# Fitting a nanobody to ribosomal RNA-processing protein 40

How can a binder cover greasy side chains while satisfying the polar backbone between them? That was the problem posed by microsporidian ribosomal RNA-processing protein 40, where the site combined leucine-rich helices, hydrophobic strands and scattered charges. All structures and binding effects here were computed, not measured, and may be mistaken.

Target sequence (possibly one domain): MLSKIRNVLPGDEVPSGGSRSLGIHGNRASVVGSLCRVSNHLFVVSKTNRYQPCIDDIVIGKVVLTSQDMHKVDLGGTVGALPSLSFTNATKRNKPEVSKGDHLLCKIVRMGTEPLLTCVGEGFGKLKGAVLPLSPWKVRLLYLSDTLSIVGKKYRFRIALGLNGFVWIDAEKDTDVRDIYHYLLHEDG

Starting nanobody: QVQLVETGGGLVQAGGSLRLSCAASGNISSIDVMGWFRQAPGKQRELVAAIDRDGITLYADSVKGRFTISRDNTKGSVYLQMNSLKPEDTAVYYCAAKRIRGLNLGYQYWGRGTQVTVSS

The predicted pose of the binder on its target:
């Protein structure tokens, strides 16, 4: 009989799953998902533990290379290409400054070996502040739920969600950022 | 600008079924998530069901297995099939929608609501 025990994150301590246990190494989960049991076997059933890029996805990326015409942006397993002029109101004379390590809110506009990205549009572009991991599955649940309205009653903040499994949180106090992140990370939806 | 209009509410006996419809008009290409909320007299409004463009759904625990949300992205329509209705399902049901572009992640667009009354 299949039973779910709890949700887990990579590194969470779990009972040993043995040598053939999916999603478990030793006594720790190795992927995000649902810890399940069938008879004497433990395993993790992943909802979505790997981001699959799609056109029109809104993602949060990290700049890993810059050049005059093109930036390379890490999406967490895939590198996208962002033309240097693909920002709202950008011109050759007035290019946004983009540096290695910057975080960007982007949209995927074309698939390929390197997905083509854009930061044109309201709210896209450089994100100043905390960018923190969630998971692609958790981000989808947050899109659907009313959780952010509930959190908004207690805290003043700005937030962006990347379908590639990241959240940007901007609040006046660093402690508020941590409290909000902890809430989002451990809320089951 | 997006406008939402609900239809399909009404009076039904317990155990019966209703199908709610919500038509979106205006800039419907900007809508990423559509959903249904309900508010019973004297209670806070609560999320009933939501669906994204890819068809991924979320349901309130109180309606799982009885209600089904579906979406026609081409028409900008969302539907709520309500089966095995109970008197506690009596409420005004609101269609809602949101964009997840940029920094505004709450439900931004709301219909006027449609009354659902389940008699015992």
């Amino acid at each position: 009989m299949l039973s779910k025990i709890r949700n887990v994150l990579p590194g969470d301590e779990v009972p040993s799953g043995g040598s053939r246990s999916l999603g478990i190494h030793g006594n720790r989960a190795s992927v995000v998902g649902s810890l399940c049991r069938v008879s004497n076997h433990l395993f993790v059933v992943s909802k979505t533990n790997r981001y699959q890029p799609c056109i029109d996805d809104i993602v949060i990326g990290k700049v890993v290379l810059t050049s005059q015409d093109m930036h390379k942006v890490d999406l967490g397993g895939t590198v996208g290409a962002l033309p240097s002029l693909s920002f709202t109101n950008a011109t050759k004379r007035n290019k946004p400054e983009v540096s290695k390590g910057d975080h960007l809110l982007c949209k995927i506009v074309r698939m390929g070996t390197e997905p083509l990205l854009t930061c044109v549009g309201e709210g896209f572009g450089k994100l100043k502040g905390a960018v923190l991991p969630l998971s692609p599955w958790k981000v989808r649940l947050l899109y659907l739920s009313d959780t952010l309205s509930i959190v908004g009653k207690k805290y003043r903040f700005r937030i962006a969600l990347g379908l590639n499994g990241f959240v940007w949180i901007d609040a006046e106090k660093d402690t508020d950022v941590r409290d909000i992140y902890h809430y989002l990370l451990h809320e089951d939806g | 600008q997006v406008q939402l209009v609900e239809t399909g509410g009404g009076l039904v006996q317990a155990g019966g079924s209703l199908r709610l419809s919500c038509a979106a008009s205006g800039n419907i290409s900007s809508i990423d998530v559509m959903g249904w909320f309900r508010q019973a007299p004297g209670k806070q409004r609560e999320l009933v069901a939501a669906i994204d463009r890819d068809g991924i759904t979320l349901y309130a625990d109180s309606v799982k297995g009885r209600f089904t949300i579906s979406r026609d992205n081409t028409k900008g329509s969302v539907y709520l099939q309500m089966n095995s209705l109970k008197p506690e399902d009596t409420a005004v049901y609101y269609c809602a929608a949101k964009r997840i572009r940029g920094l505004n992640l709450g439900y931004q667009y709301w219909g006027r609501g449609t009354q659902v009354t389940v008699s015992s």

Numbering is sequential along each chain, not by an antibody scheme. Every substitution was made in the nanobody and compared with the working design, the best found up to then.

## CDR3 and the target's strands

The first step, L103A, left predicted binding essentially unchanged and was not kept. In CDR3, Leu103 had rested against target Trp168, whereas alanine only grazed the target from Arg158 to Ala160. New contacts from binder Asp52 and Ile56 to target Leu144 may have compensated.

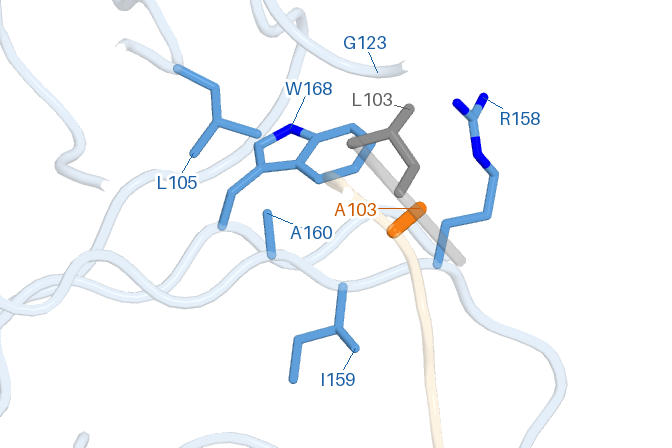
L103A near target Arg158, Ile159, Ala160 and Trp168, with the old side chain gray, the new one orange and target residues blue. The close-ups each come from a single predicted structure, whose polar contacts are dashed; the text follows the consensus of the predictions, so the two can differ.

V33L, in CDR1, was strongly disfavored by the calculation and dropped. Valine had nestled against target Tyr143 and Leu144. The leucine variant could not be placed reliably, so crowding by the longer side chain remained only a guess.

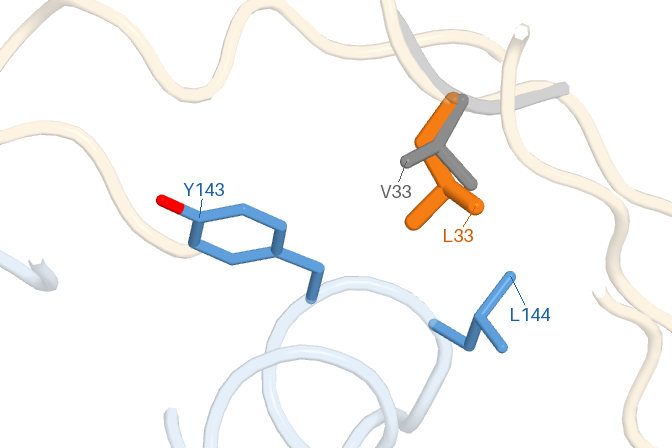
V33L beside target Tyr143 and Leu144, overlaid on the earlier pose.

R101S+L105H scored far above the start and became the working design. The binder resettled, and Ser101 only brushed target Ile58, where arginine had lain. His105 kept the leucine's contacts with target Leu148, Ile159 and Leu161 and added a hydrogen bond to the Ile159 backbone, while binder Leu103 reached target Gly123 and Ala160. Neither substitution could be credited separately.

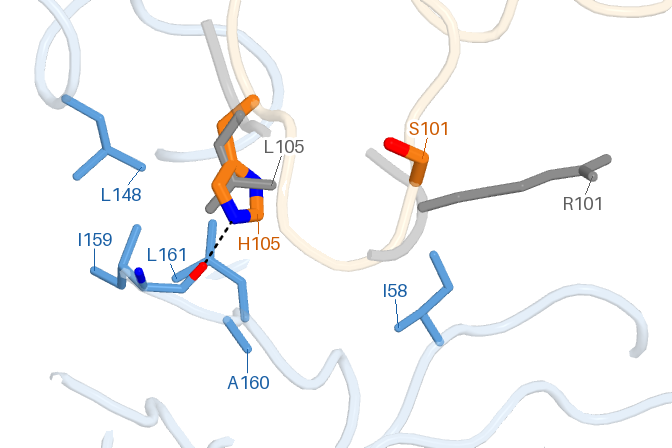
R101S+L105H with target Ile58, Leu148 and Ile159 to Leu161.

## Around target Leu144 and Glu122

A50M, in CDR2, left predicted binding about level and was set aside. Methionine met target Leu144 as alanine had, although the binder moved and its framework Leu47 reached target Asp146. The extra bulk was apparently tolerated without being useful.

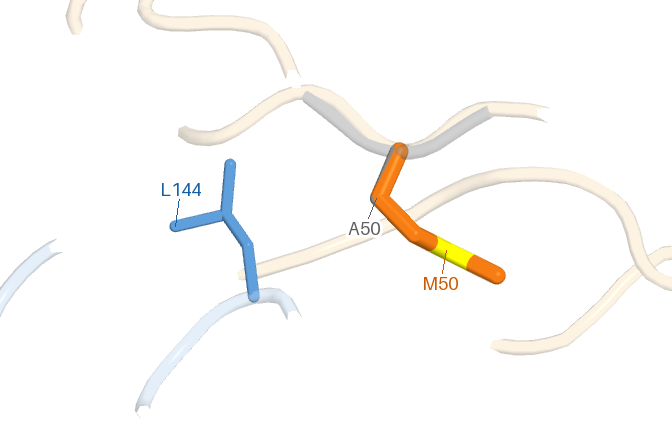
A50M beside target Leu144, with the old binder overlaid on the new pose.

T57A+Y107M greatly reduced predicted binding and was discarded. Thr57 had only skimmed target Leu144, but Tyr107 had hydrogen-bonded to its backbone, which methionine's side chain could not replicate. Neither replacement held a contact, and in the altered pose binder Val33 and Phe37 lost their partners. The missing hydrogen bond was a plausible cause, though not an isolated one.

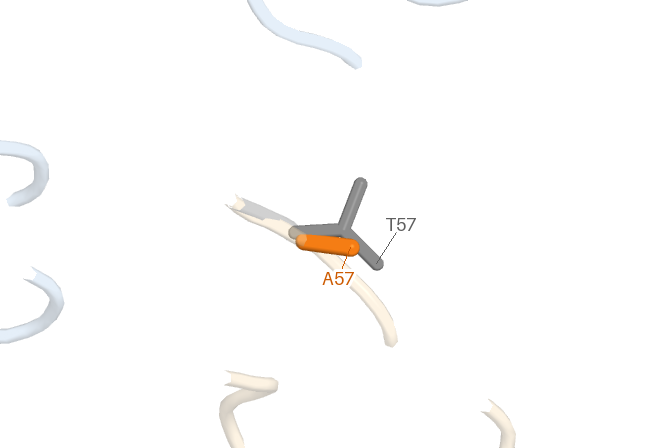
T57A, with the old binder overlaid on the new pose and no target residue within drawing range.

L103A+H105L+G106N improved predicted binding and was carried forward. Ala103 gave up the leucine's contacts with target Gly123, Ala160 and Trp168 and settled against Glu122, forming a backbone-to-backbone hydrogen bond. The restored Leu105 lost histidine's hydrogen bond but reached target Tyr143, while Asn106 lightly touched target Leu148 and Ser149. L103A alone had been neutral, suggesting that any benefit from it depended on its neighbors.

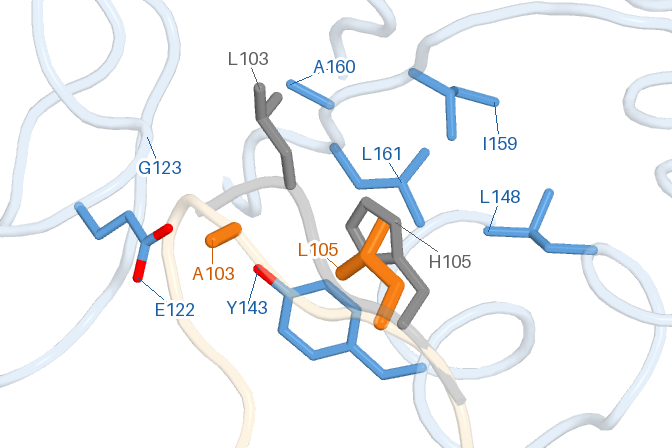
L103A and H105L among target Glu122, Tyr143, Leu148 and Ile159 to Leu161.

A50S+A103E scored far below the working design and was rejected. Ser50 added a hydrogen bond to the target's Leu144 backbone, but the binder shifted and Glu103 lost its hold on target Glu122. Repulsion between the glutamates may have outweighed the new bond.

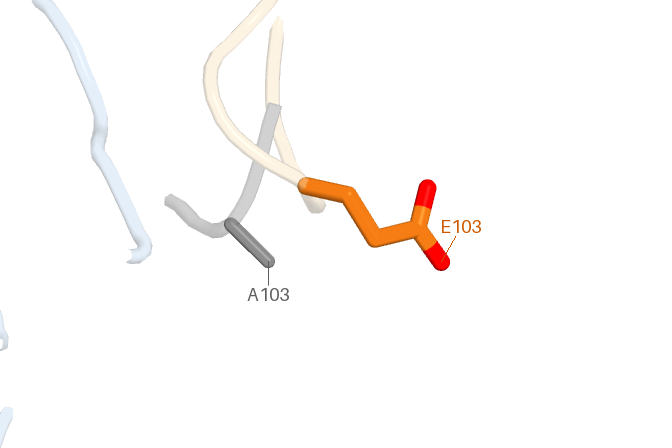
A103E, with the old binder overlaid on the new pose and no target residue near enough to show.

## The helical face and the Glu122 loop

V33S+I56M+N106S was expected to be a much weaker binder and went no further. Met56 extended beyond isoleucine's partner, target Trp137, to Arg140, Leu141 and Leu144. However, Ser33 made only glancing contact where valine had covered target Leu144, Ser106 touched nothing consistently, and binder Ile100 left target Tyr143 for Ile58. Broader contact in one place did not appear to repay losses elsewhere.

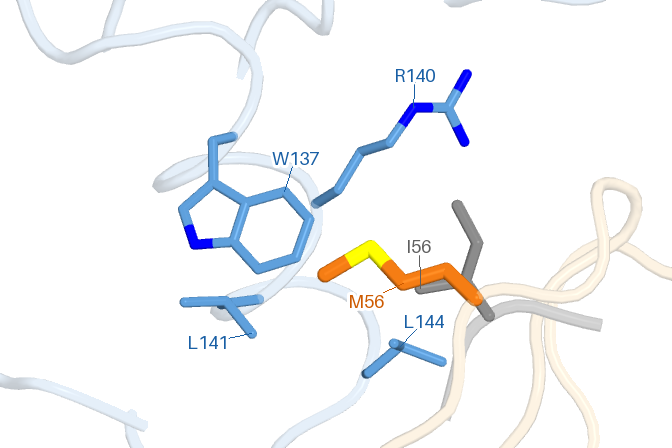
I56M against target Trp137, Arg140, Leu141 and Leu144.

G102L reduced predicted binding and was not retained. Leucine turned glycine's faint contacts with target Ile58, Leu105, Gly123 and Phe124 into firm ones, but binder Ala103 lost its bond to target Glu122. Binder Asp61 also approached the like-charged target Asp188. Glycine's small size or flexibility probably helped its neighbor reach the target backbone.

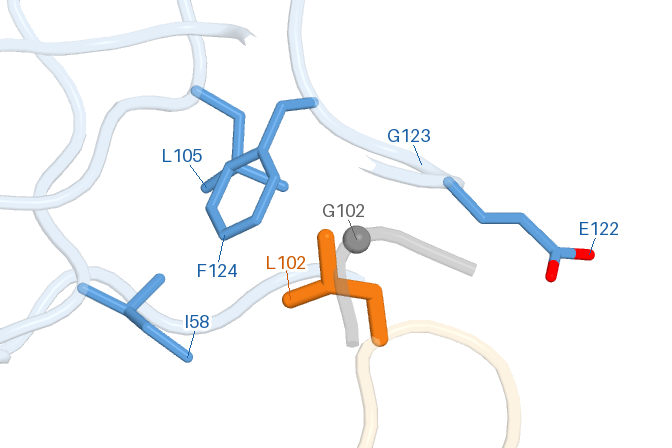
G102L among target Ile58, Leu105 and Glu122 to Phe124.

The calculation heavily disfavored I56G+I100F, so the working design stood. Glycine removed the hydrophobic contact with target Trp137, while Phe100 met target Tyr143 as isoleucine had. The bond between binder Ala103 and target Glu122 also vanished, although neither residue had been changed.

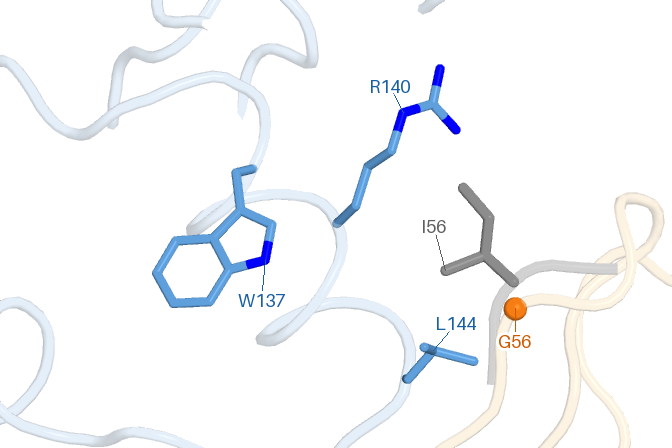
I56G near target Trp137, Arg140 and Leu144.

I56L+T57I scored below the working design and was dropped. Leu56 traded target Trp137 for Arg140, Leu141 and Leu144, and Ile57 stayed as peripheral as threonine. Binder Lys98 lost its hydrogen bond to the target's Ser145 backbone. Even a swap between isomers may have mattered, since isoleucine branches nearer the backbone than leucine.

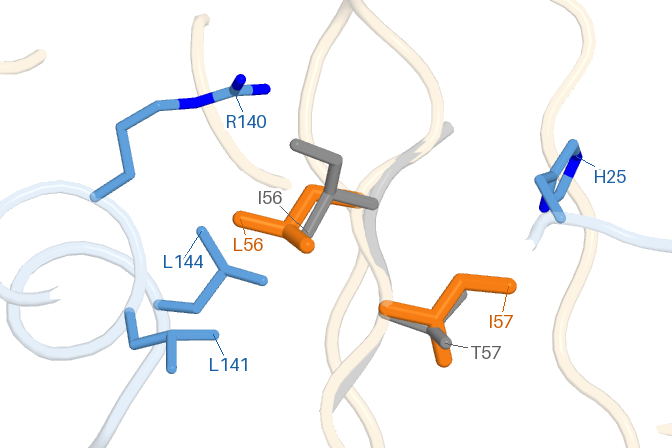
I56L+T57I near target Arg140, Leu141 and Leu144, with the old binder overlaid on the new pose.

With T57A+L58H, predicted binding fell steeply, and the pair was discarded. Ala57 lost threonine's light contacts, while His58 kept leucine's partners, target Leu144 and Ser145, and added Gly189. The repositioned binder lost the hydrogen bonds from Lys98 to target Ser145 and from Ala103 to target Glu122. T57A had now featured in both large declines involving a change at 57, but was never tested alone.

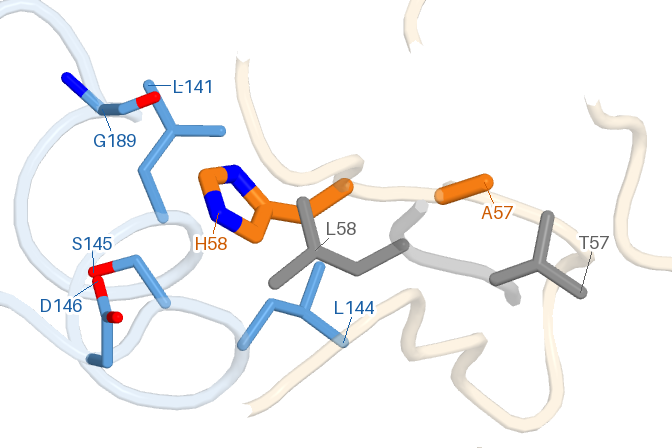
T57A+L58H near target Leu141, Leu144 to Asp146 and Gly189.

## Charged residues and the CDR3 backbone

D52N+D54G+G102K scored far lower and was rejected. Both CDR2 aspartates had formed salt bridges with target Arg140, which neutral asparagine and glycine could not supply. Lys102 contacted target Leu105 and Gly123 but brought positive charge near Arg158, and binder Ala103 again let go of target Glu122. Any of these changes could have contributed.

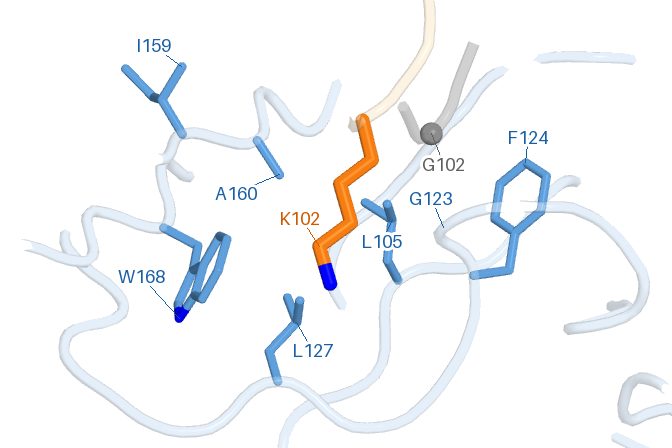
G102K with target Leu105, Gly123, Phe124 and Trp168.

K98H, in CDR3, was strongly disfavored by the calculation and left behind. Lysine had hydrogen-bonded to the backbone of target Tyr143 and Ser145, whereas the histidine variant yielded no trustworthy pose. A shorter, mostly neutral side chain was presumably a poor substitute for lysine's long reach and charged tip.

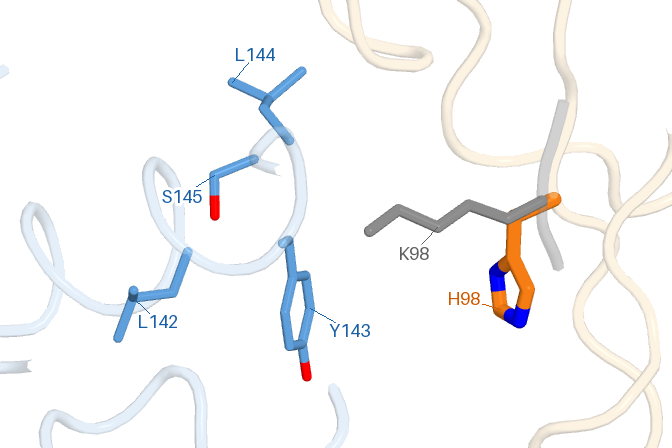
K98H beside target Leu142 to Ser145, overlaid on the earlier pose.

R99V was expected to be a stronger binder and became the working design. Neither arginine nor valine at this CDR3 position maintained contact with the target, though binder Leu105 gained a contact with target Ala160. The contacts explained little, and an indirect effect on loop shape was one possibility.

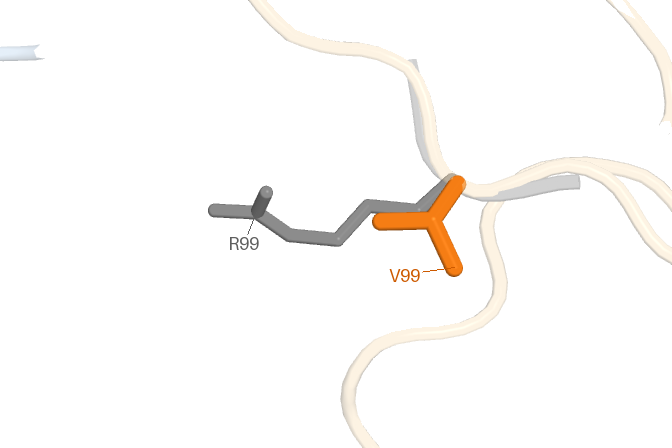
R99V, with the old binder overlaid on the new pose and no target residue close enough to draw.

V33N+G102T reduced predicted binding and was not adopted. Asn33 stayed against target Leu144 and hydrogen-bonded to the Tyr143 backbone, while Thr102 pressed against target Leu105, Gly123 and Phe124 and bonded to the Glu122 backbone. Yet binder Ala103 lost its own bond there, as with every replacement of Gly102, and binder Leu105 parted from target Ile159.

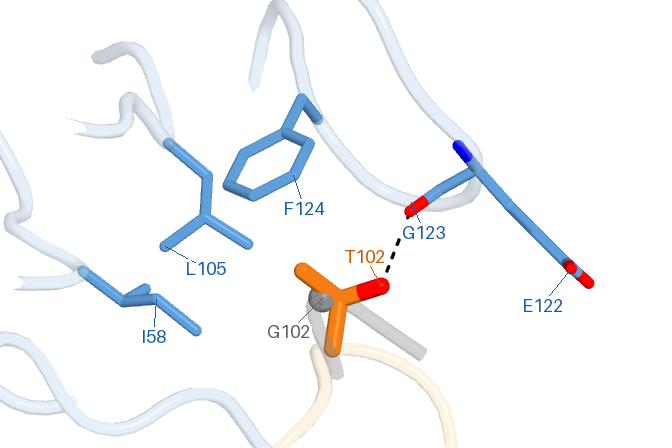
G102T among target Ile58, Leu105 and Glu122 to Phe124.

## The whole interface

The best design carried R99V+R101S+L103A+G106N. It scored far above the start, with a confidently predicted interface.

Final nanobody: QVQLVETGGGLVQAGGSLRLSCAASGNISSIDVMGWFRQAPGKQRELVAAIDRDGITLYADSVKGRFTISRDNTKGSVYLQMNSLKPEDTAVYYCAAKVISGANLNYQYWGRGTQVTVSS

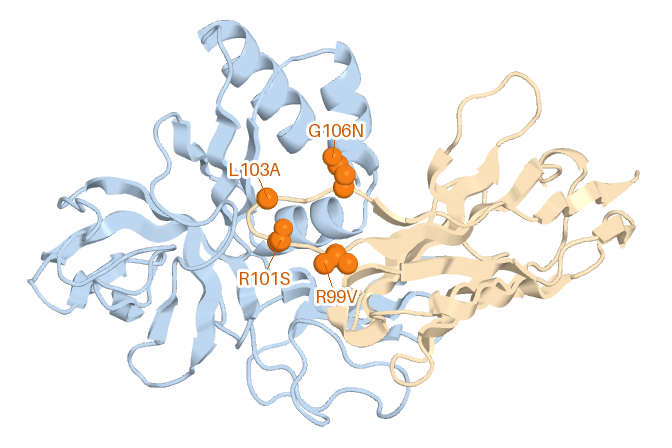
The final complex, with the target pale blue, the binder pale orange and side chains differing from the start as orange spheres.

The predictions favored hydrophobic cover around the target's Tyr143 and Leu144, supplied by binder Val33, Ala50, Leu58 and Ile100. Binder Ile56 covered target Trp137, and binder Leu105 reached Leu148 and the Ile159 to Leu161 strand. The favored polar anchors were binder Lys98 and Tyr107, bonding to the target backbone from Tyr143 to Ser145, and acidic side chains at binder positions 52 and 54, facing target Arg140.

In CDR3, the calculations preferred valine at 99 and a compact Ser101, Gly102 and Ala103 segment that met the target's Glu122 backbone, alongside Asn106. They argued against replacing Val33 or Lys98, enlarging Gly102, or placing like charges near target Glu122 and Arg158, although much of this evidence came from combined substitutions. Added contacts were generally disfavored when they came at the cost of established backbone hydrogen bonds.